Side-chain substitutions in an antibody against a Streptomyces plasmid stabilization protein

A leucine in a loop of the target, a plasmid stabilization protein from Streptomyces, marked the site studied here, with several arginines nearby. The binder was an antibody Fv, made of heavy-chain (HC) and light-chain (LC) variable domains.

Target sequence: MSAYRITFSAQARADLLALGELLAQEVLVGITAELGTDPHGGTSIERPLGGGPWDRVAFVAGWATVRYLVSEGPGIDPPVITVIRVIP

Starting antibody: VH: EVQLVQSGAEVKKPGESLKISCKGSGYTFTNHVIAWVRQMPGKGLEWMGMIDPDDSATRYSPSFQGQVTISADKSITTAYLQWSSLKASDTAMYYCARLLNALPLILDYWGQGTLVTVSS VL: DIVMTQTPLSSPVTLGQPASISCRSSQSLLHSSGDTVLSWLQQRPGQPPRLLIYKASTRASGVPDRFSGSGAGTDFTLKISRVEAEDVGVYYCMQDLKPPVTFGGGTKVEIK

Co-folded model of the target and the binder:
């Protein structure tokens, strides 16, 4: 069960569309299950060129690289994951 | 096939400027980070810095911050390393390498290298 | 910064005999995913580096099975079971678990 609200940038939506329906569905299930419950754990790392620990990348569904931002802390309720890129 | 093709060898004098290039092909250029690595004659590998061509974010090794400029032009799938004023101590082989931008973090494809010789 | 220390600096080996190269990191290279973020690179004379091993023990595509990697935490080993002439070169360990990217100082494998 996700404690985070998950949103998608325009580019992330375009990336998902480019994957095709079956692969996009695999990734969307993975984003919810793997990132939505623990956006800092698993394969997640701070994006090497990110501005801080909120700018992250992870493998999702065992094959997709997903870049996302984590917005959390005082005054942010619910906390938010914003997916920026989905890279096959 | 993934390829990183670097510009040719350079012979320069101290004080001259230089910009060397690394052209990526066989993959979506904006999906991967490009790192620059220096190898001084007879020495080991030193990471200089890296760039994400998707948003031009850069990070420099503390040893190279302010010494070089890393840039990219995603419209021609090319990354660059440049000096405004070369020193003799810049004589080295320079490699670009592609970084897998998630775990495992690896430099999986390397360019052929660009030899830069700076002498008076 | 994570410091990577390699030994030996030079490893002269008789053809057909094994070689063993050590790498020690100043911090654990174990990620919370369970993966160990440690790579080995091979640089033959006059050539660019090439990826040999990643995740401490996984051979990259096209790497012969005489190369094996092992280790966990902070202590890692690259082994060549039977050294061949084409294995001459310098071997580097590398980590990118935590920026900045850092390399070991290199180990030269040569035929004696």
């Amino acid at each position: 069960m996700s404690a985070y609200r998950i949103t998608f940038s325009a580019q992330a939506r375009a990336d998902l569309l480019a994957l095709g329906e079956l692969l996009a569905q695999e990734v969307l299930v993975g984003i919810t299950a793997e990132l939505g419950t623990d956006p800092h754990g698993g394969t997640s790392i701070e994006r090497p060129l990110g501005g801080g620990p909120w700018d992250r990348v992870a493998f999702v569904a065992g094959w997709a690289t997903v870049r996302y931002l984590v917005s959390e802390g005082p005054g942010i309720d619910p906390p938010v994951i914003t997916v920026i890129r989905v890279i096959p | 096939e993934v390829q990183l093709v670097q510009s040719g060898a350079e012979v320069k004098k101290p004080g001259e400027s230089l910009k060397i290039s690394c052209k990526g092909s066989g993959y979506t250029f904006t999906n991967h980070v490009i790192a620059w690595v220096r190898q001084m004659p007879g020495k080991g590998l030193e990471w200089m810095g890296m760039i994400d061509p998707d948003d031009s974010a850069t990070r420099y090794s503390p040893s190279f911050q302010g010494q070089v400029t890393i840039s990219a032009d995603k419209s021609i799938t090319t990354a660059y390393l440049q000096w405004s004023s070369l020193k003799a101590s810049d004589t080295a082989m320079y490699y670009c390498a592609r970084l897998l931008n998630a775990l495992p973090l690896i430099l999986d494809y390397w360019g052929q290298g660009t030899l830069v010789t700076v002498s008076s | 910064d994570i410091v990577m220390t390699q030994t030996p600096l030079s490893s002269p080996v008789t053809l057909g005999q094994p070689a063993s190269i050590s790498c020690r990191s100043s911090q654990s290279l174990l990620h919370s995913s369970g993966d160990t973020v440690l790579s080995w690179l091979q640089q033959r004379p006059g050539q660019p580096p090439r990826l040999l091993i990643y995740k401490a023990s996984t051979r990259a595509s096209g790497v012969p099975d005489r190369f094996s990697g092992s280790g966990a935490g902070t202590d890692f080993t690259l082994k060549i079971s039977r050294v061949e002439a084409e294995d001459v070169g310098v071997y580097y360990c590398m980590q990118d678990l935590k920026p900045p990217v850092t390399f070991g100082g290199g180990t030269k494998v040569e035929i004696k």

All structures and binding effects were computed rather than measured, and they could be mistaken. Numbering runs sequentially along each chain, and residues labelled HC or LC belong to the antibody.

In the starting model, HC Val33 and HC Met50 lay against target Leu49, while HC Asp52, Asp54 and Asp55 faced target Arg47, Arg67 and Arg85. Each variant was made from, and compared with, the best design so far, called the incumbent.

1. Our model suggested that HC R59Y greatly hindered recognition of the target. HC Arg59, in CDR-H2, had donated a hydrogen bond to the backbone of target Pro48. Tyrosine may have been unable to reproduce that bond, but no reliable complex emerged to check this. The starting design remained the incumbent.

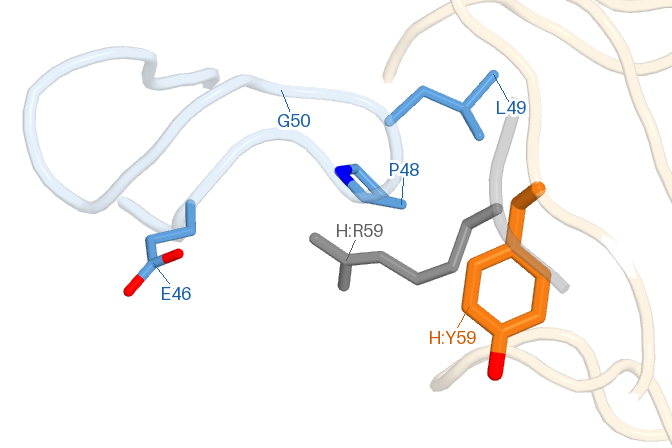
HC R59Y near target Pro48 and Leu49, with the old side chain in gray, the new one in orange and target residues in blue. The close-ups each come from a single predicted structure, whose polar contacts are dashed; the discussion ignores those that don't recur across predictions.

2. Modeling suggested that, with LC H31V, the antibody roughly retained its affinity. LC His31, in CDR-L1, had rested against target Ile45, which the smaller valine only grazed. A new contact between LC Pro99 and target Pro48 may have compensated. The substitution was not kept.

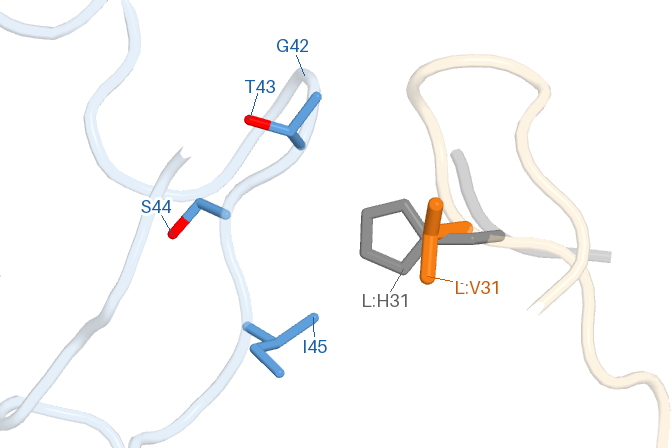
LC H31V beside target Gly42, Thr43, Ser44 and Ile45.

3. With HC R59E in place, predicted binding was far weaker than for the incumbent, and the antibody could not be placed with confidence. Glutamate reverses the charge and cannot donate a hydrogen bond to the backbone of target Pro48, a plausible reason for the loss. Arginine stayed.

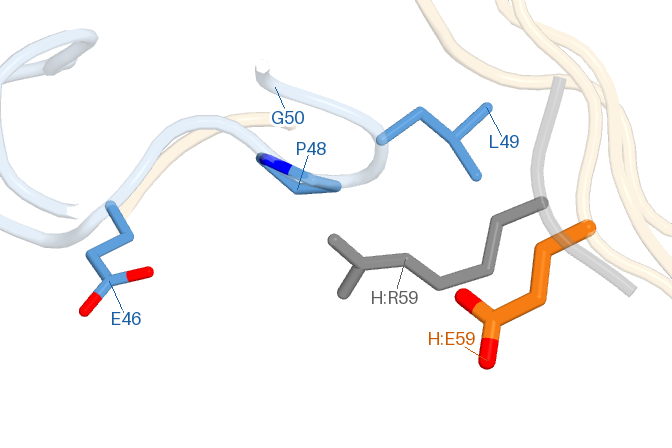
HC R59E with target Glu46, Pro48, Leu49 and Gly50.

4. For binding to the target, HC D54K was predicted to be highly detrimental. HC Asp54, in CDR-H2, had formed a salt bridge with target Arg85. The variant's binding geometry was uncertain, but a positive lysine would probably repel that arginine. The incumbent was unchanged.

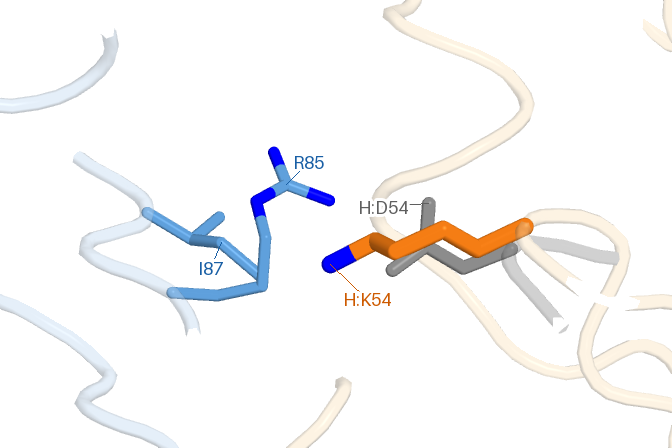
HC D54K, overlaid on the earlier design's pose, near target Arg85 and Ile87.

5. Under HC M50I, computed binding was much worse. The flexible CDR-H2 methionine had fitted against target Leu49. Isoleucine is also hydrophobic, but it is shorter and branches near the backbone, so shape may have mattered. No trustworthy complex was available to confirm this, and methionine was retained.

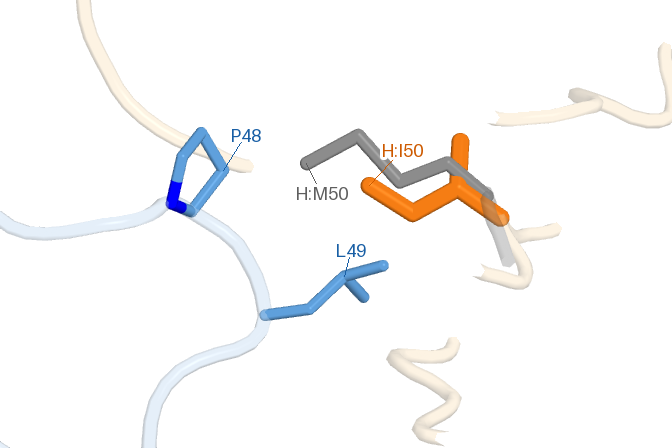
HC M50I next to target Pro48 and Leu49.

6. Carrying HC D52I, the antibody was expected to bind far worse than the incumbent. HC Asp52, in CDR-H2, had paired with target Arg47, and isoleucine offers nothing to balance that charge. This may explain why the variant found no convincing position on the target. It was set aside.

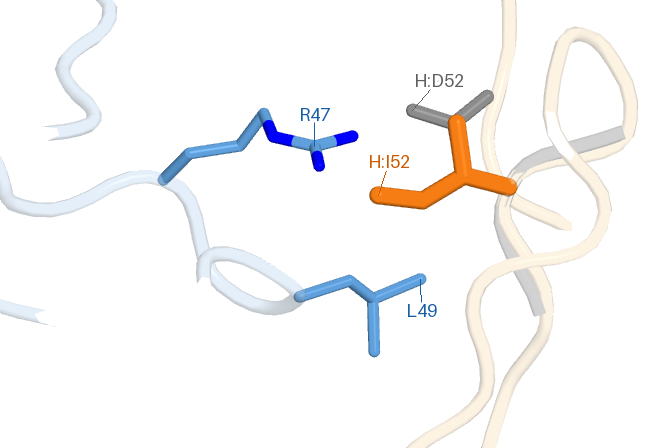
HC D52I, superimposed on the earlier design's pose, with target Arg47 and Leu49.

7. Our model suggested that HC V33Y greatly enhanced recognition of the target. Like valine, this CDR-H1 tyrosine lay against target Leu49. Elsewhere, HC Leu103 gained contact with target Val57 and Phe59, and LC Pro99 with target Pro48. The larger ring may have filled space beside the leucine and helped seat the neighboring loops. This variant became the incumbent.

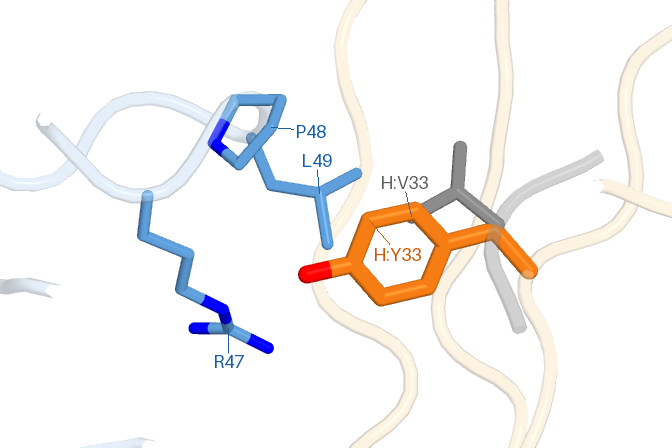
HC V33Y beside target Arg47, Pro48 and Leu49.

8. Modeling suggested that, with HC Y33R, the antibody lost much of its affinity. No dependable complex was obtained. Arginine probably made a poor replacement for an aromatic ring against target Leu49, while bringing positive charge toward target Arg47. Tyrosine stayed.

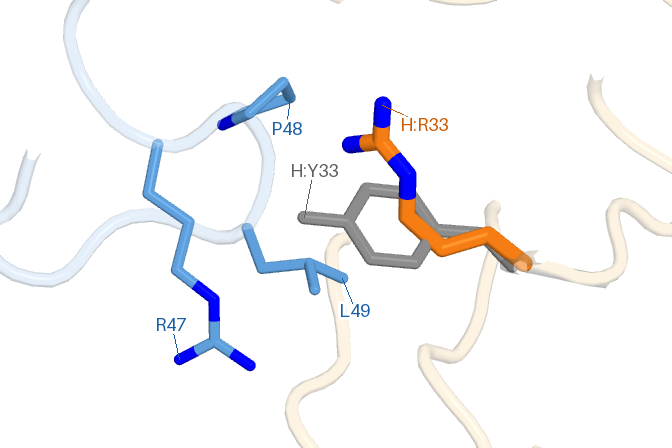
HC Y33R, overlaid on the earlier design's pose, near target Arg47, Pro48 and Leu49.

9. With HC D55E in place, predicted binding was much weaker than for the incumbent. Glutamate preserved this CDR-H2 position's salt bridges with target Arg47 and Arg67, and HC Tyr33 gained a hydrogen bond to the former. However, hydrogen bonds were lost between the HC Thr30 backbone and target Arg85, and between HC Arg59 and the backbone of target Pro48, which also parted from LC Pro99. The extra methylene may have nudged the interface out of register. Aspartate was retained.

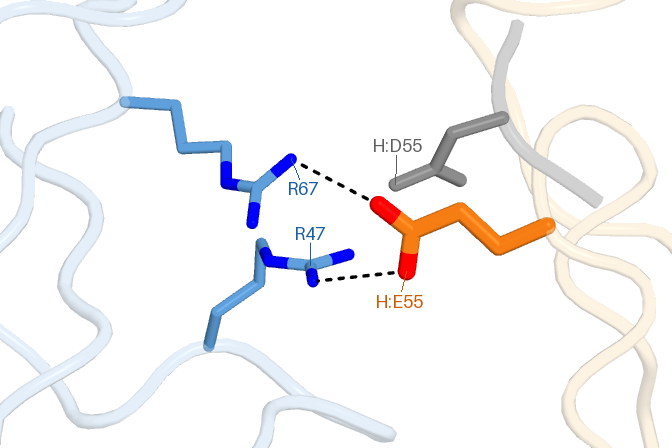
HC D55E with target Arg47 and Arg67.

10. For predicted binding, HC L103D was severely detrimental. HC Leu103, in CDR-H3, had nestled among target Ile45, Val57, Ala58 and Phe59. Aspartate made no lasting contact, the antibody shifted, and LC Pro99 left target Pro48. Burying a charge on this hydrophobic patch was probably too costly. The incumbent stood.

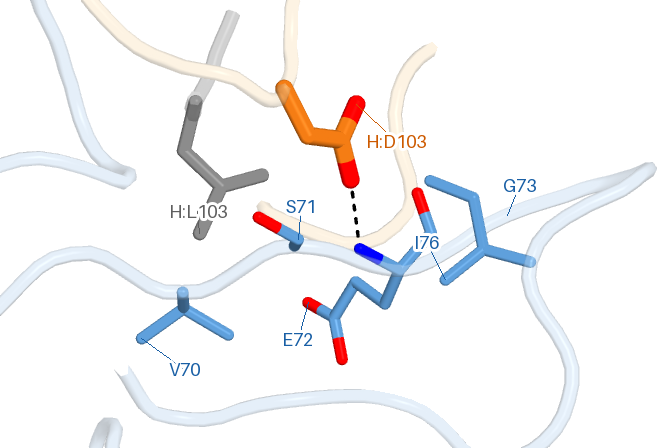
HC L103D, with the old binder overlaid on the new pose, and target Val70, Ser71, Glu72, Gly73 and Ile76.

11. Under HC D52Q, modeled binding was far worse, with no well-defined complex. The aspartate had touched target Leu49 and formed a salt bridge with target Arg47. Since polar glutamine and nonpolar isoleucine both fared poorly, this position probably needed negative charge, aspartate's compact shape, or both. Aspartate stayed.

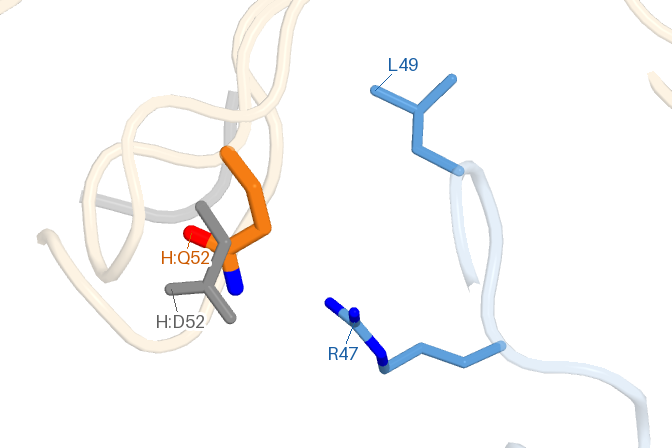
HC D52Q near target Arg47 and Leu49.

12. Carrying HC R59Y, now alongside HC Tyr33, the antibody was predicted to bind worse than the incumbent. The new tyrosine touched target Leu49, as arginine had, but lacked the hydrogen bond to the backbone of target Pro48. HC Leu105 also lost contact with that proline. Packing alone seemed insufficient here, and the variant was dropped.

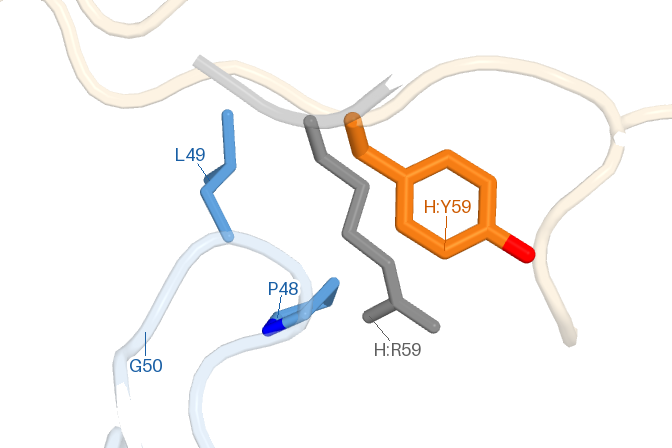
HC R59Y beside target Pro48, Leu49 and Gly50.

13. Our model suggested that HC D55W severely hindered recognition of the target. Bulky, neutral tryptophan cannot replace aspartate's salt bridges with target Arg47 and Arg67. That was a likely cause, although the variant's own contacts were unresolved. The incumbent was unchanged.

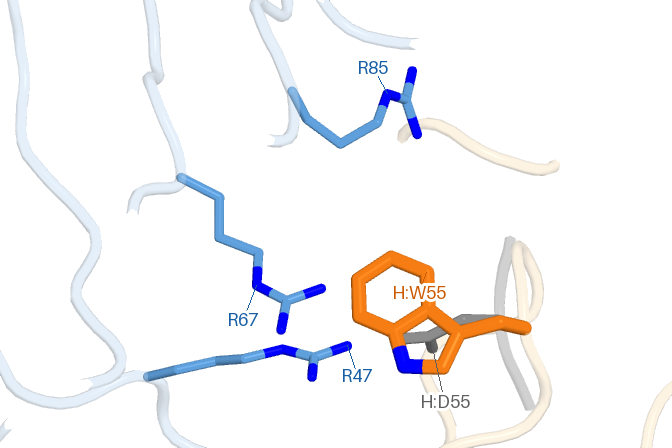
HC D55W, superimposed on the earlier design's pose, with target Arg47, Arg67 and Arg85.

14. Modeling suggested that, with HC D54T, the antibody gained affinity. Aspartate had leaned on target Arg85 and formed a salt bridge with it. Threonine hydrogen-bonded to that arginine instead and also touched target Gln11. Taken with the lysine result, this suggested that a small polar partner suited the position without needing a charge. The variant became the incumbent.

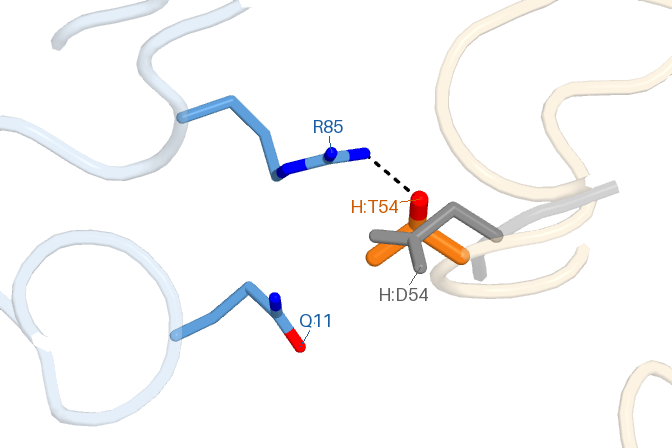
HC D54T with target Gln11 and Arg85.

15. With HC P104M in place, predicted binding was stronger than for the incumbent. The CDR-H3 proline had made no persistent contact, whereas methionine reached target Phe59. HC Ala102 also met target Val57, and HC Leu103 met target Thr65. A longer hydrophobic side chain and a freer backbone may both have helped. The substitution was carried forward.

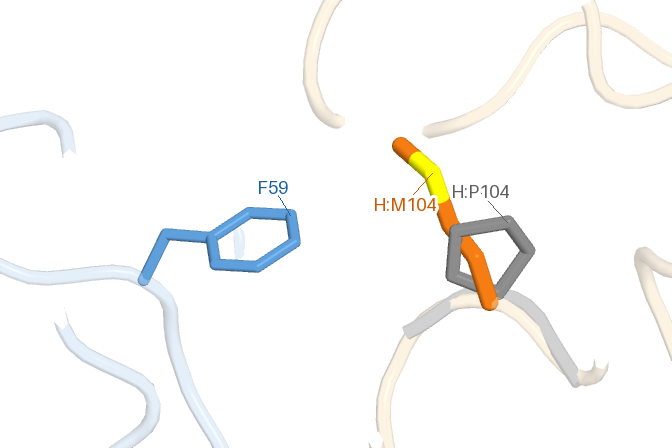
HC P104M next to target Phe59.

16. For binding to the target, LC S33T was computed to be roughly neutral. Threonine kept this CDR-L1 position's contact with target Phe59, and both it and LC Ser32 came to rest on target Thr43. Meanwhile, HC Ala102 lost target Val57 and HC Leu103 lost target Ile45. Gains and losses perhaps cancelled, and serine stayed.

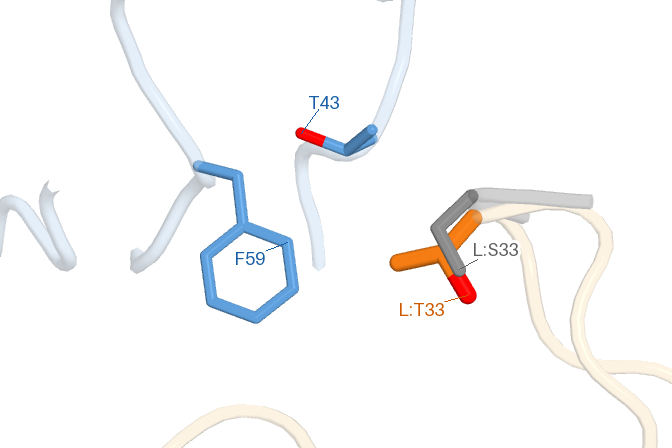
LC S33T near target Thr43 and Phe59.

17. Under HC D55W, now with HC Thr54 and HC Met104 present, predicted binding was worse. Tryptophan lay against target Gln11, Ile84 and Arg85, and HC Tyr33 hydrogen-bonded to target Arg47. This apparently did not repay the lost salt bridges with target Arg47 and Arg67. HC Ala57, Ala102 and Leu103 also parted from target Leu49, Val57 and Ile45, respectively. The variant was not kept.

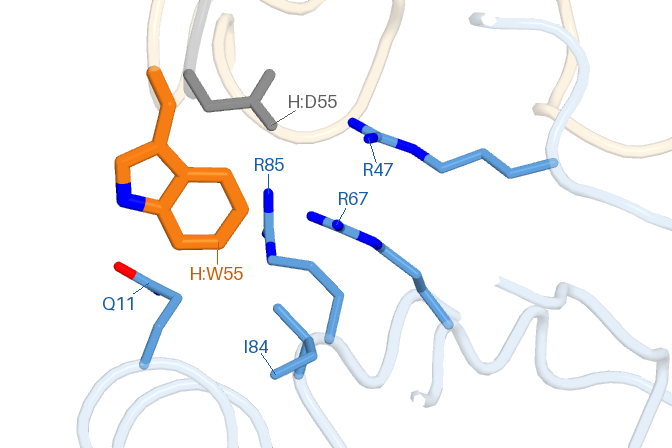
HC D55W with target Gln11, Arg47, Arg67, Ile84 and Arg85.

18. Carrying HC L103D, now beside HC Met104, the antibody was expected to bind worse than the incumbent. Aspartate still touched target Val57 and Phe59 but gave up leucine's contacts with target Ile45, Ala58 and Thr65, and HC Ala102 lost target Val57. A charged group again seemed ill suited to this largely nonpolar surface. Leucine was retained.

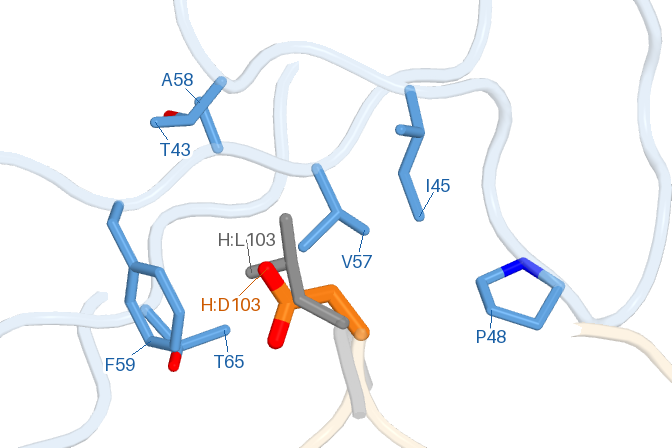
HC L103D with target Ile45, Val57, Ala58, Phe59 and Thr65.

The best design overall carried HC V33Y+D54T+P104M with an unchanged LC. It was predicted to bind far better than the starting antibody, and its interface was modeled with confidence.

Final antibody: VH: EVQLVQSGAEVKKPGESLKISCKGSGYTFTNHYIAWVRQMPGKGLEWMGMIDPTDSATRYSPSFQGQVTISADKSITTAYLQWSSLKASDTAMYYCARLLNALMLILDYWGQGTLVTVSS VL: DIVMTQTPLSSPVTLGQPASISCRSSQSLLHSSGDTVLSWLQQRPGQPPRLLIYKASTRASGVPDRFSGSGAGTDFTLKISRVEAEDVGVYYCMQDLKPPVTFGGGTKVEIK

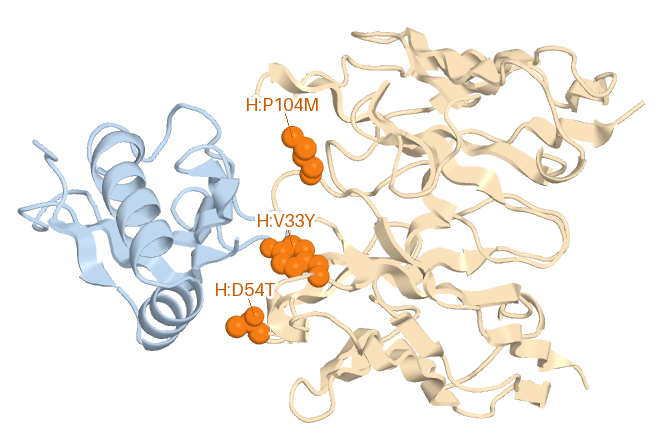
The whole final complex, with the target in pale blue, the antibody in pale orange and side chains that differ from the start as orange spheres.

The predictions favored an interface carried mainly by the HC. Around target Pro48 and Leu49, they preferred an aromatic ring at HC 33, a flexible methionine at HC 50, and an arginine at HC 59 to bond with the target backbone. Opposite target Arg47 and Arg67, they favored short acidic side chains, HC Asp52 and Asp55. Target Arg85 was best served by neutral hydrogen-bonding partners: HC Thr54, HC Asn31 and the HC Thr30 backbone. The strand bearing target Val57 and Phe59 called for hydrophobic CDR-H3 residues, HC Leu103 and Met104, while the substitutions tried at LC 31 and 33 made little difference.

The predictions disfavored positive charge at HC 33 or 54, negative charge at HC 103, and replacement of HC Asp52, Asp55 or Arg59. Even the conservative HC M50I and HC D55E fared poorly, suggesting that a side chain's length and branching needed to suit this target as well as its chemistry.